Side-chain changes in a minibinder against thymidylate synthase

The target is thymidylate synthase from Micromonospora, possibly a single domain of it: MEPKPVASRQLHLPLRPVWCCRICAQPWPCADARLDLTVSFRHQRIALMLYLGTQFVDAISDLHVYDSALGPPPDVRAIFDRIMCWMPPDRPSA

The starting binder has 84 residues: MNAEELVRKMREIHREANDPEFKQMVDDAIIFYDFFANFISHIRSPEETRIFEENLARNLAKLLRMIQRAHRISLRRERAAALA

Predicted starting complex, target first:
Amino acid sequence: MEPKPVASRQLHLPLRPVWCCRICAQPWPCADARLDLTVSFRHQRIALMLYLGTQFVDAISDLHVYDSALGPPPDVRAIFDRIMCWMPPDRPSA
Amino acid sequence: MNAEELVRKMREIHREANDPEFKQMVDDAIIFYDFFANFISHIRSPEETRIFEENLARNLAKLLRMIQRAHRISLRRERAAALA
């Protein structure tokens, strides 16, 4: 399925503080967001890593890693895997 | 403060802490550093390396502040439980 063309203001960006996709409500980065990021950061893997790292830190801060009252936090490892670990190491096929 | 110093402080807090839930949170945060530190070793451009290190340190400073706040809360819980 072909992703939608990127139009200004239609990007699958995170909705803070809940960190779901603004467009499709899936946990961010959704499938479309991952495609958009891959295209936008083509040949700029370092810049993508920095961008995702910033998003991860902001996400664990926003998601009330506790309900701020020290309740059990969202699984930080799951958030890291979701945000940082979706890229295959050199995607072998398009 | 550079990224290595920031992570050393996180590990020190982890070593001193007793709450298993808090210690797990610190372990998970340190995985972030290990992931990026491995990536830095593959950067060829000195300019890109400098930019990457600056951003990594900034992100780690945010994480350290979170960990320090959570540590203080954890210690207050320990003290309250000991007085009960």

The site is a mostly helical, hydrophobic surface. The binder's second helix lays Ile31, Phe32, Phe35, Phe36 and Phe39 across a patch that includes target Met49, Phe56, Phe80 and Met84. Its third helix follows target Ile46, Leu50, Val57 and Ile60, while target Asp58 and Arg77 offer salt bridges. All structures and effects described here are computed predictions, not measurements.

Every change is made in the binder. Each mutant is built on and compared with the reference, the best design so far, which at first is the starting binder.

1. Is E21M/F35W/N55D predicted to strengthen binding? No, it probably weakens it greatly. In the reference, binder Phe35 lies against target Met49, Phe80 and Met84, binder Asn55 meets target Leu50, and binder Glu21 grazes target Pro73. The mutant cannot be placed reliably on the target. Tryptophan may crowd its patch, or aspartate may put a charge against leucine, but the effects cannot be separated.

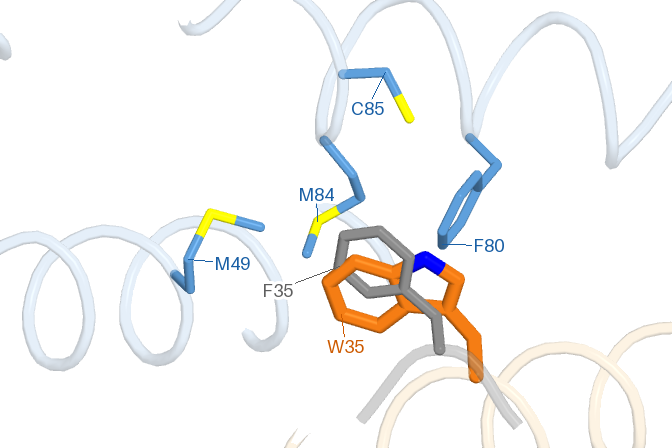
F35W is shown beside target Met49, Phe80 and Met84, with the old side chain gray, the new one orange and the target's residues blue. The close-ups each come from a single predicted structure, whose polar contacts are dashed; the description keeps to bonds found in a majority of the models.

2. What is the predicted verdict on F52R/K62R/R77K? Unfavourable; modelled binding drops sharply, and the binder's position becomes uncertain. Binder Phe52, in the third helix, covers target Ile46 and Leu50, hydrophobic partners that plausibly suit arginine poorly. The other changes keep their charge, at binder Lys62, which pairs with target Asp58, and at binder Arg77, which has no stable contact.

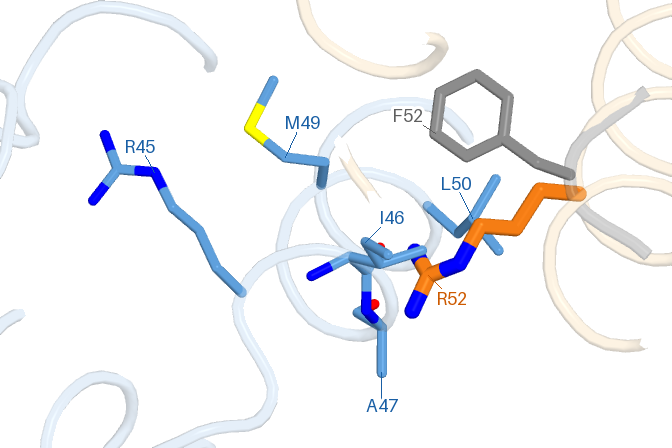
F52R is overlaid on the reference pose near target Ile46, Met49 and Leu50.

3. Is E21L/F52Y expected to strengthen or weaken the complex? It weakens the predicted complex, leaving no dependable arrangement to inspect. Tyrosine keeps the ring of binder Phe52 but adds a hydroxyl, which may be hard to accommodate beside target Ile46 and Leu50. Replacing binder Glu21, at the rim, could also contribute.

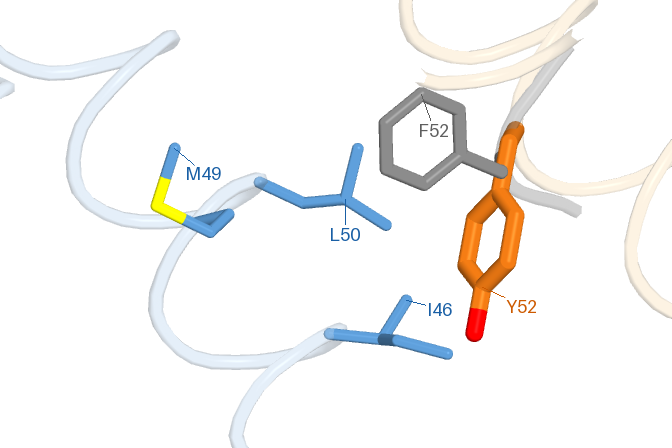
F52Y appears with target Ile46, Met49 and Leu50.

4. Is E21D/M66R modelled as a stronger binder than the reference, or a weaker one? A far weaker one, with no settled placement in the prediction. Binder Met66, in the third helix, rests on target Ile60. Putting a charge into that hydrophobic contact seems a likelier cause than shortening binder Glu21, though neither change is tested alone.

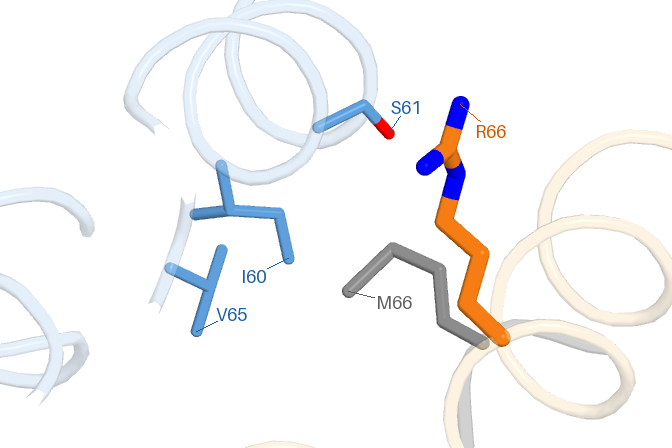
M66R is overlaid on the reference pose near target Ile60, Ser61 and Val65.

5. Does D28Q/F35V weaken or strengthen the predicted association? It weakens it greatly, and the new contacts cannot be trusted. Binder Asp28, in the second helix, touches target Val76 and forms a salt bridge with target Arg77, which neutral glutamine cannot keep. Valine also has much less reach than binder Phe35 toward target Met49, Phe80 and Met84. Either loss could matter.

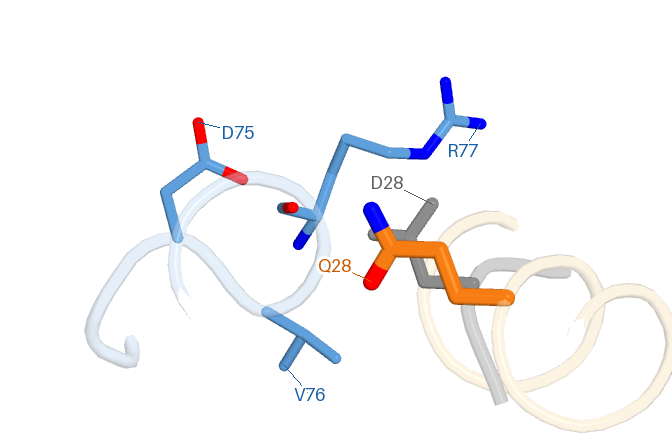
D28Q is overlaid on the reference pose near target Asp75, Val76 and Arg77.

6. Is E48I/F52W likely to strengthen binding in the model? No, predicted binding is much weaker, and no clear docking emerges. In the reference, binder Glu48 only brushes target Ile46, while binder Phe52 sits against target Ile46 and Leu50. Both replacements are hydrophobic, so the trouble may be shape, perhaps the larger ring of tryptophan.

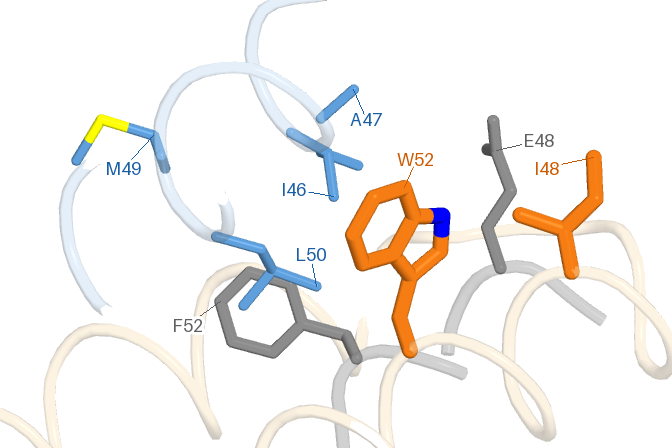
F52W and E48I appear with target Ile46, Met49 and Leu50.

7. What verdict does the prediction give F52A/L63Q? Unfavourable; computed binding falls steeply, without a reliable pose. Alanine removes the binder's ring from target Ile46 and Leu50, and glutamine puts a polar amide where binder Leu63 meets target Ile60. Disturbing both ends of this third-helix surface may be too much, but neither change can be blamed individually.

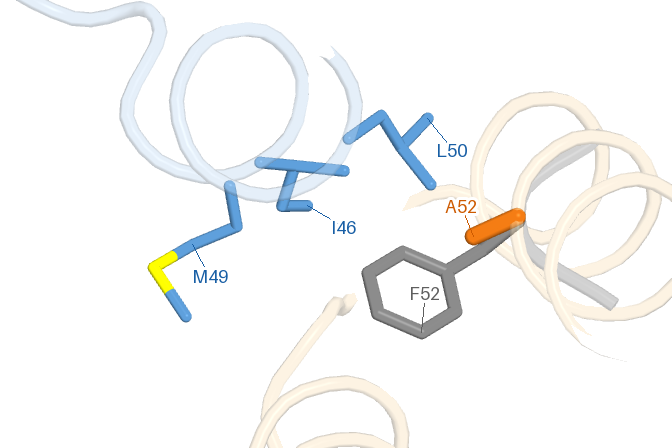
F52A is overlaid on the reference pose near target Ile46, Met49 and Leu50.

8. Does E21H/F36L strengthen or weaken the modelled complex? It weakens it. Binder Phe36 presses against target Met49 and Met84, whereas leucine only skims them, suggesting that it is too short. Binder His21 makes no lasting contact, and binder Met66 loses its hold on target Ile60, so the cost may be spread across the interface.

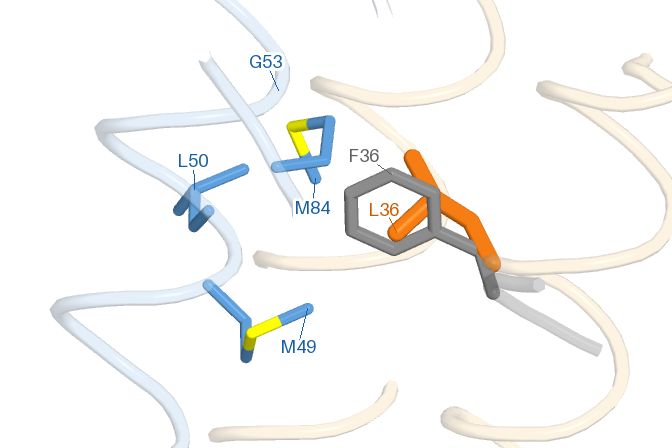
F36L appears with target Met49, Leu50, Gly53 and Met84.

9. Which better describes E21R/N55S, a stronger predicted binder or a weaker one? Neither; it is expected to bind about equally, and the reference stays. Binder Arg21 grazes target Pro73 as glutamate does, and binder Ser55 keeps the contact with target Leu50. Elsewhere, binder Met66 gains target His64 while binder Ile31 loses target Phe80. The tolerated charge reversal suggests that binder position 21 contributes little here.

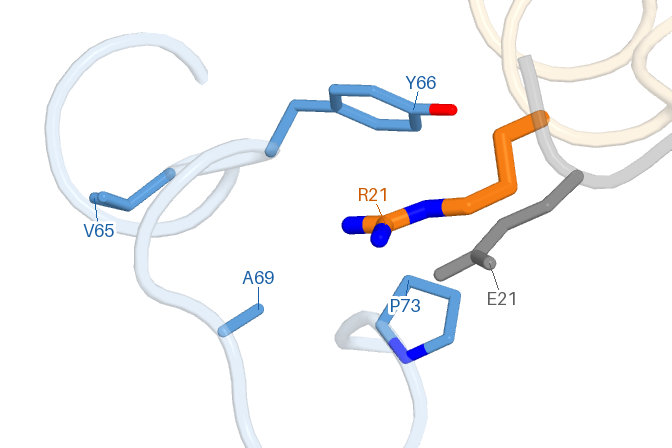
E21R appears near target Val65, Tyr66 and Pro73, with the old binder laid onto the new pose.

10. Is E21D/M25I/F39A computed to weaken or strengthen the association? To weaken it, leaving the binding geometry in doubt. Binder Phe39, late in the second helix, covers target Ile46 and Met49, and alanine offers little of that surface. This is the likeliest cause, since binder Glu21 makes only a glancing contact in the reference and binder Met25 no consistent one.

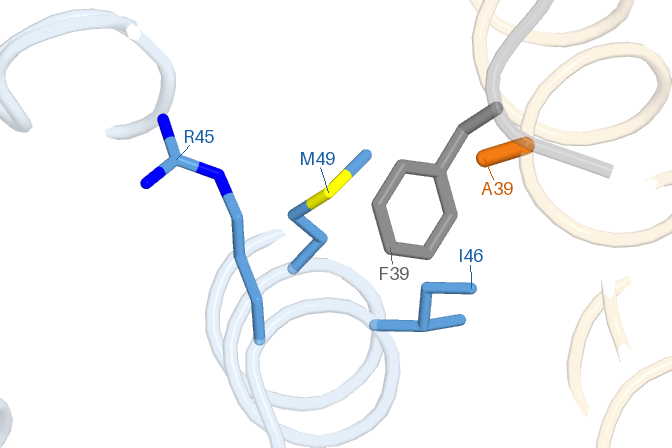
F39A appears with target Arg45, Ile46 and Met49.

11. Is F32M/F39I expected to strengthen binding? No, it probably weakens it severely, and the model finds no convincing fit. Binder Phe32 lies centrally, over target Gly53 and among target Phe56, Val57 and Phe80, while binder Phe39 covers target Ile46 and Met49. The replacements remain hydrophobic, which suggests that a broad, flat ring matters at one or both positions.

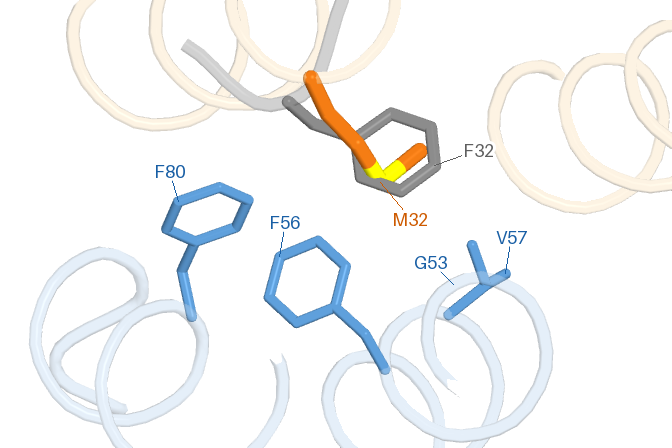
F32M appears with target Gly53, Phe56, Val57 and Phe80.

12. How does the prediction judge I31F/E48D/M66R? Unfavourably; modelled binding goes far down, and the pose is unresolved. In the reference, binder Ile31 meets target Arg77 and Phe80, binder Glu48 brushes target Ile46, and binder Met66 touches target Ile60. M66R also accompanies the large loss in mutant 4, which casts suspicion on it without clearing the other changes.

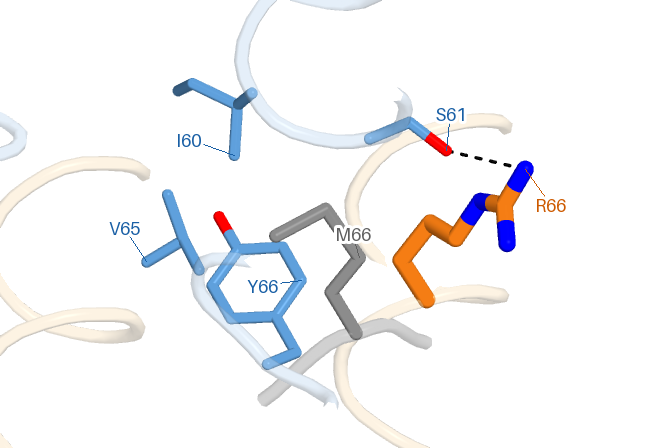
M66R appears with target Ile60, Ser61, Val65 and Tyr66.

13. Does I31F/F36M/L63M strengthen or weaken the predicted complex? It strengthens it greatly, and all three changes pass into a new reference. Binder Phe31 keeps isoleucine's partners, target Arg77 and Phe80, and its ring may suit their flat groups better. Binder Met36 holds target Met49 but gives up Met84, and binder Met63 reaches target Val57 as well as Ile60. Farther off, binder Met25 now lies against target loop residues Val65 and Tyr66, with a backbone hydrogen bond to the latter, and binder Asp28 is no longer close to the like charge of target Asp75. The gain belongs to the set, since no mutant isolates its members.

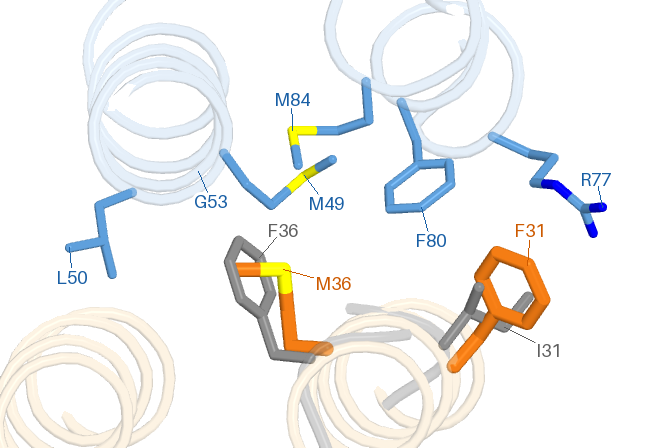
F36M and I31F appear with target Met49, Arg77, Phe80 and Met84.

14. Is F35I/I43V a stronger or a weaker binder than this reference in the model? A weaker one. Binder Phe35 spans target Met49 and Phe80, but isoleucine reaches only Phe80. In the binder's loop, Val43 retains isoleucine's contact with target Ile46, so the missing ring seems the likelier cause. Binder Met25 also parts from target Val65, and binder Glu48 from target Ile46.

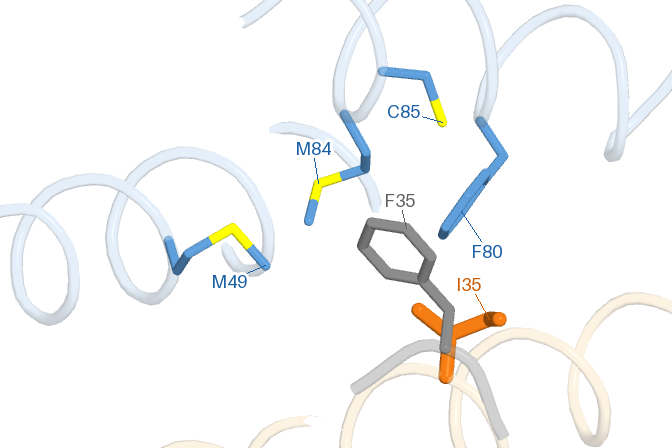
F35I appears with target Met49, Phe80 and Met84.

15. Does F52A/M63L weaken or strengthen the computed association? It strengthens it, and this mutant becomes the reference. Binder Ala52 keeps target Leu50 but lacks the ring's contact with target Met49, while the restored binder Leu63 meets target Val57 and Ile60 just as methionine does.

Contacts around target Tyr66 are rearranged. It gains a hydrogen bond from binder Asp19 and contacts with binder Phe22 and Ile73, and loses the backbone bond from binder Met25 and contacts with binder Met66 and Ile67. A smaller residue 52 may let the binder settle differently, though the local contacts do not explain the gain. The contrast with mutant 7, which also carries F52A, could reflect its L63Q or its different background.

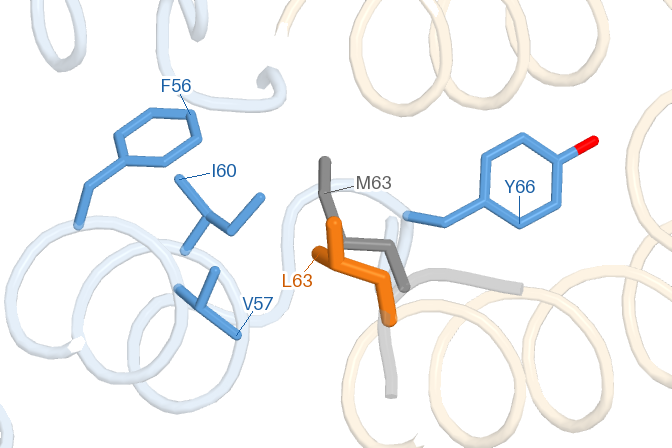
M63L appears with target Phe56, Val57, Ile60 and Tyr66.

16. Is F35L/A70Y predicted to strengthen binding? No, it probably weakens it. Binder Leu35 keeps target Phe80 but loses target Met49 and Met84, while binder residue 70, in the third helix, touches target Tyr66 as either alanine or tyrosine. As in mutant 14, a smaller aliphatic side chain appears unable to span the patch that phenylalanine covers.

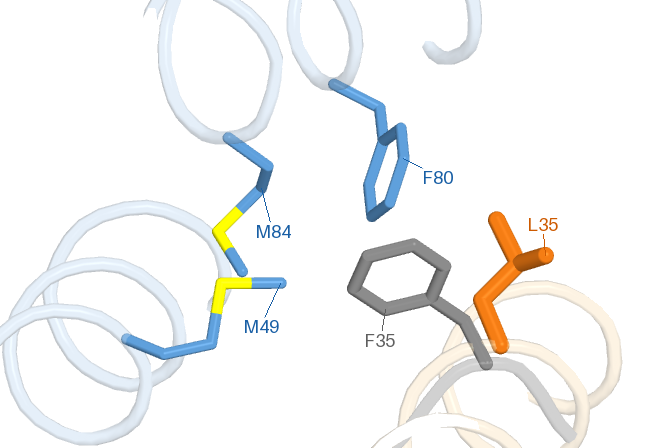
F35L appears with target Met49, Phe80 and Met84.

17. What is the computed verdict on I43L/N55Y/K62L? Unfavourable; expected binding goes down. The new side chains still touch target Ile46, Leu50 and Val57, respectively. However, the hydrogen bond from binder Asn55 to target Thr54 disappears, as does the salt bridge from binder Lys62 to target Asp58. These polar losses plausibly matter, although binder Asp19 and Phe22 also release target Tyr66, and binder Asn59 fits less closely against target Thr54.

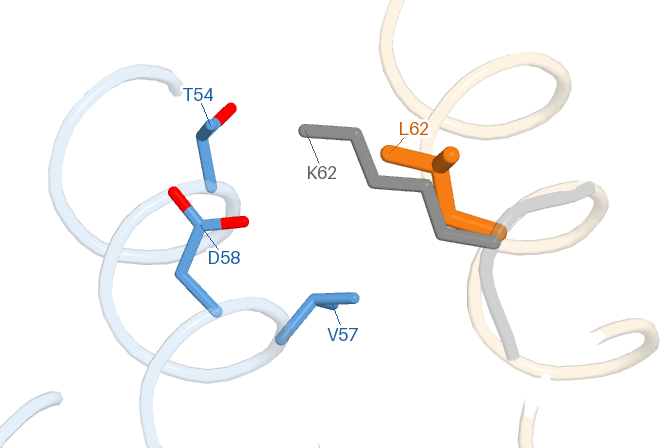
K62L appears with target Thr54, Val57 and Asp58.

18. Does E16R/L63H strengthen or weaken the complex in the prediction? It does neither appreciably, so the reference stands. Binder residue 16, in the first helix, has no persistent target contact in either form. Binder His63 keeps target Ile60 and loses target Val57, suggesting that this position can accept some polarity.

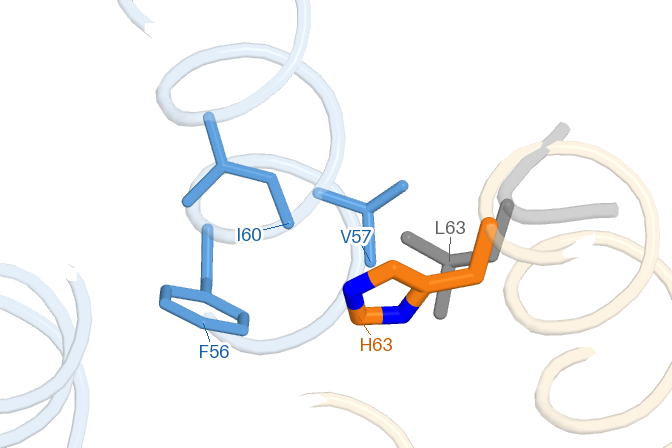
L63H appears with target Phe56, Val57 and Ile60.

19. Is F32R/L63I expected to weaken or strengthen the association? To weaken it greatly, with no trustworthy placement of the binder. Arginine brings a charge to where binder Phe32 nestles among target Gly53, Phe56, Val57 and Phe80. That is probably more disruptive than exchanging binder Leu63 for its isomer beside target Val57 and Ile60.

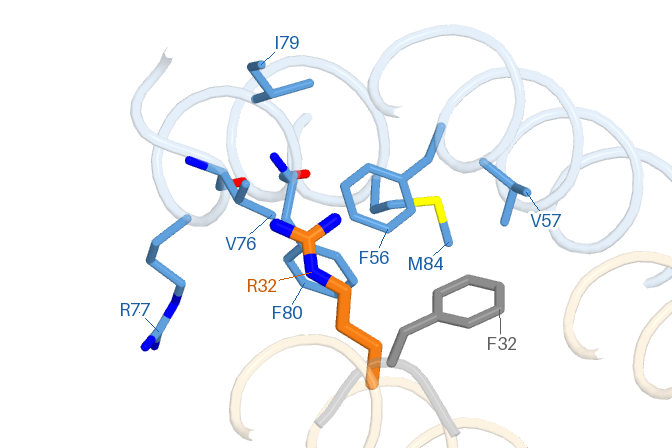
F32R is overlaid on the reference pose near target Phe56, Val57 and Phe80.

The best design overall is mutant 15, which differs from the start by I31F/F36M/F52A and is predicted to bind far better: MNAEELVRKMREIHREANDPEFKQMVDDAIFFYDFMANFISHIRSPEETRIAEENLARNLAKLLRMIQRAHRISLRRERAAALA

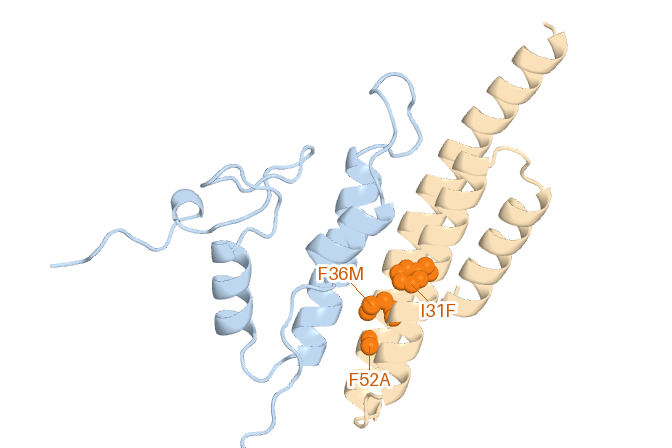
The whole final complex is shown with the target pale blue, the binder pale orange and the side chains that differ from the start as orange spheres.

What does this target want from a binder? The predictions favour an aromatic face on the second helix, with binder Phe32 over target Gly53, binder Phe35 spanning target Met49, Phe80 and Met84, and binder Phe39 on target Ile46 and Met49. Binder Phe31 and a flexible Met36 complete that face in the best combination. On the third helix, they favour a small Ala52 together with Leu63, and a hydrophobic Met66 against target Ile60. Polar links border this core, from binder Asn55 and Asn59 to target Thr54 and from binder Lys62 to target Asp58. Binder Asp19, Phe22 and Ile73 help enclose target Tyr66.

Because the changes come in groups, the warnings about single positions are inferences. The predictions argue against arginine at binder positions 32, 52 and 66, tyrosine or tryptophan at 52, and leucine at 36. They also disfavour replacing the binder's phenylalanines at 32, 35 and 39, even with other hydrophobic residues, and trading the polar links at 55 and 62 for hydrophobic contact alone.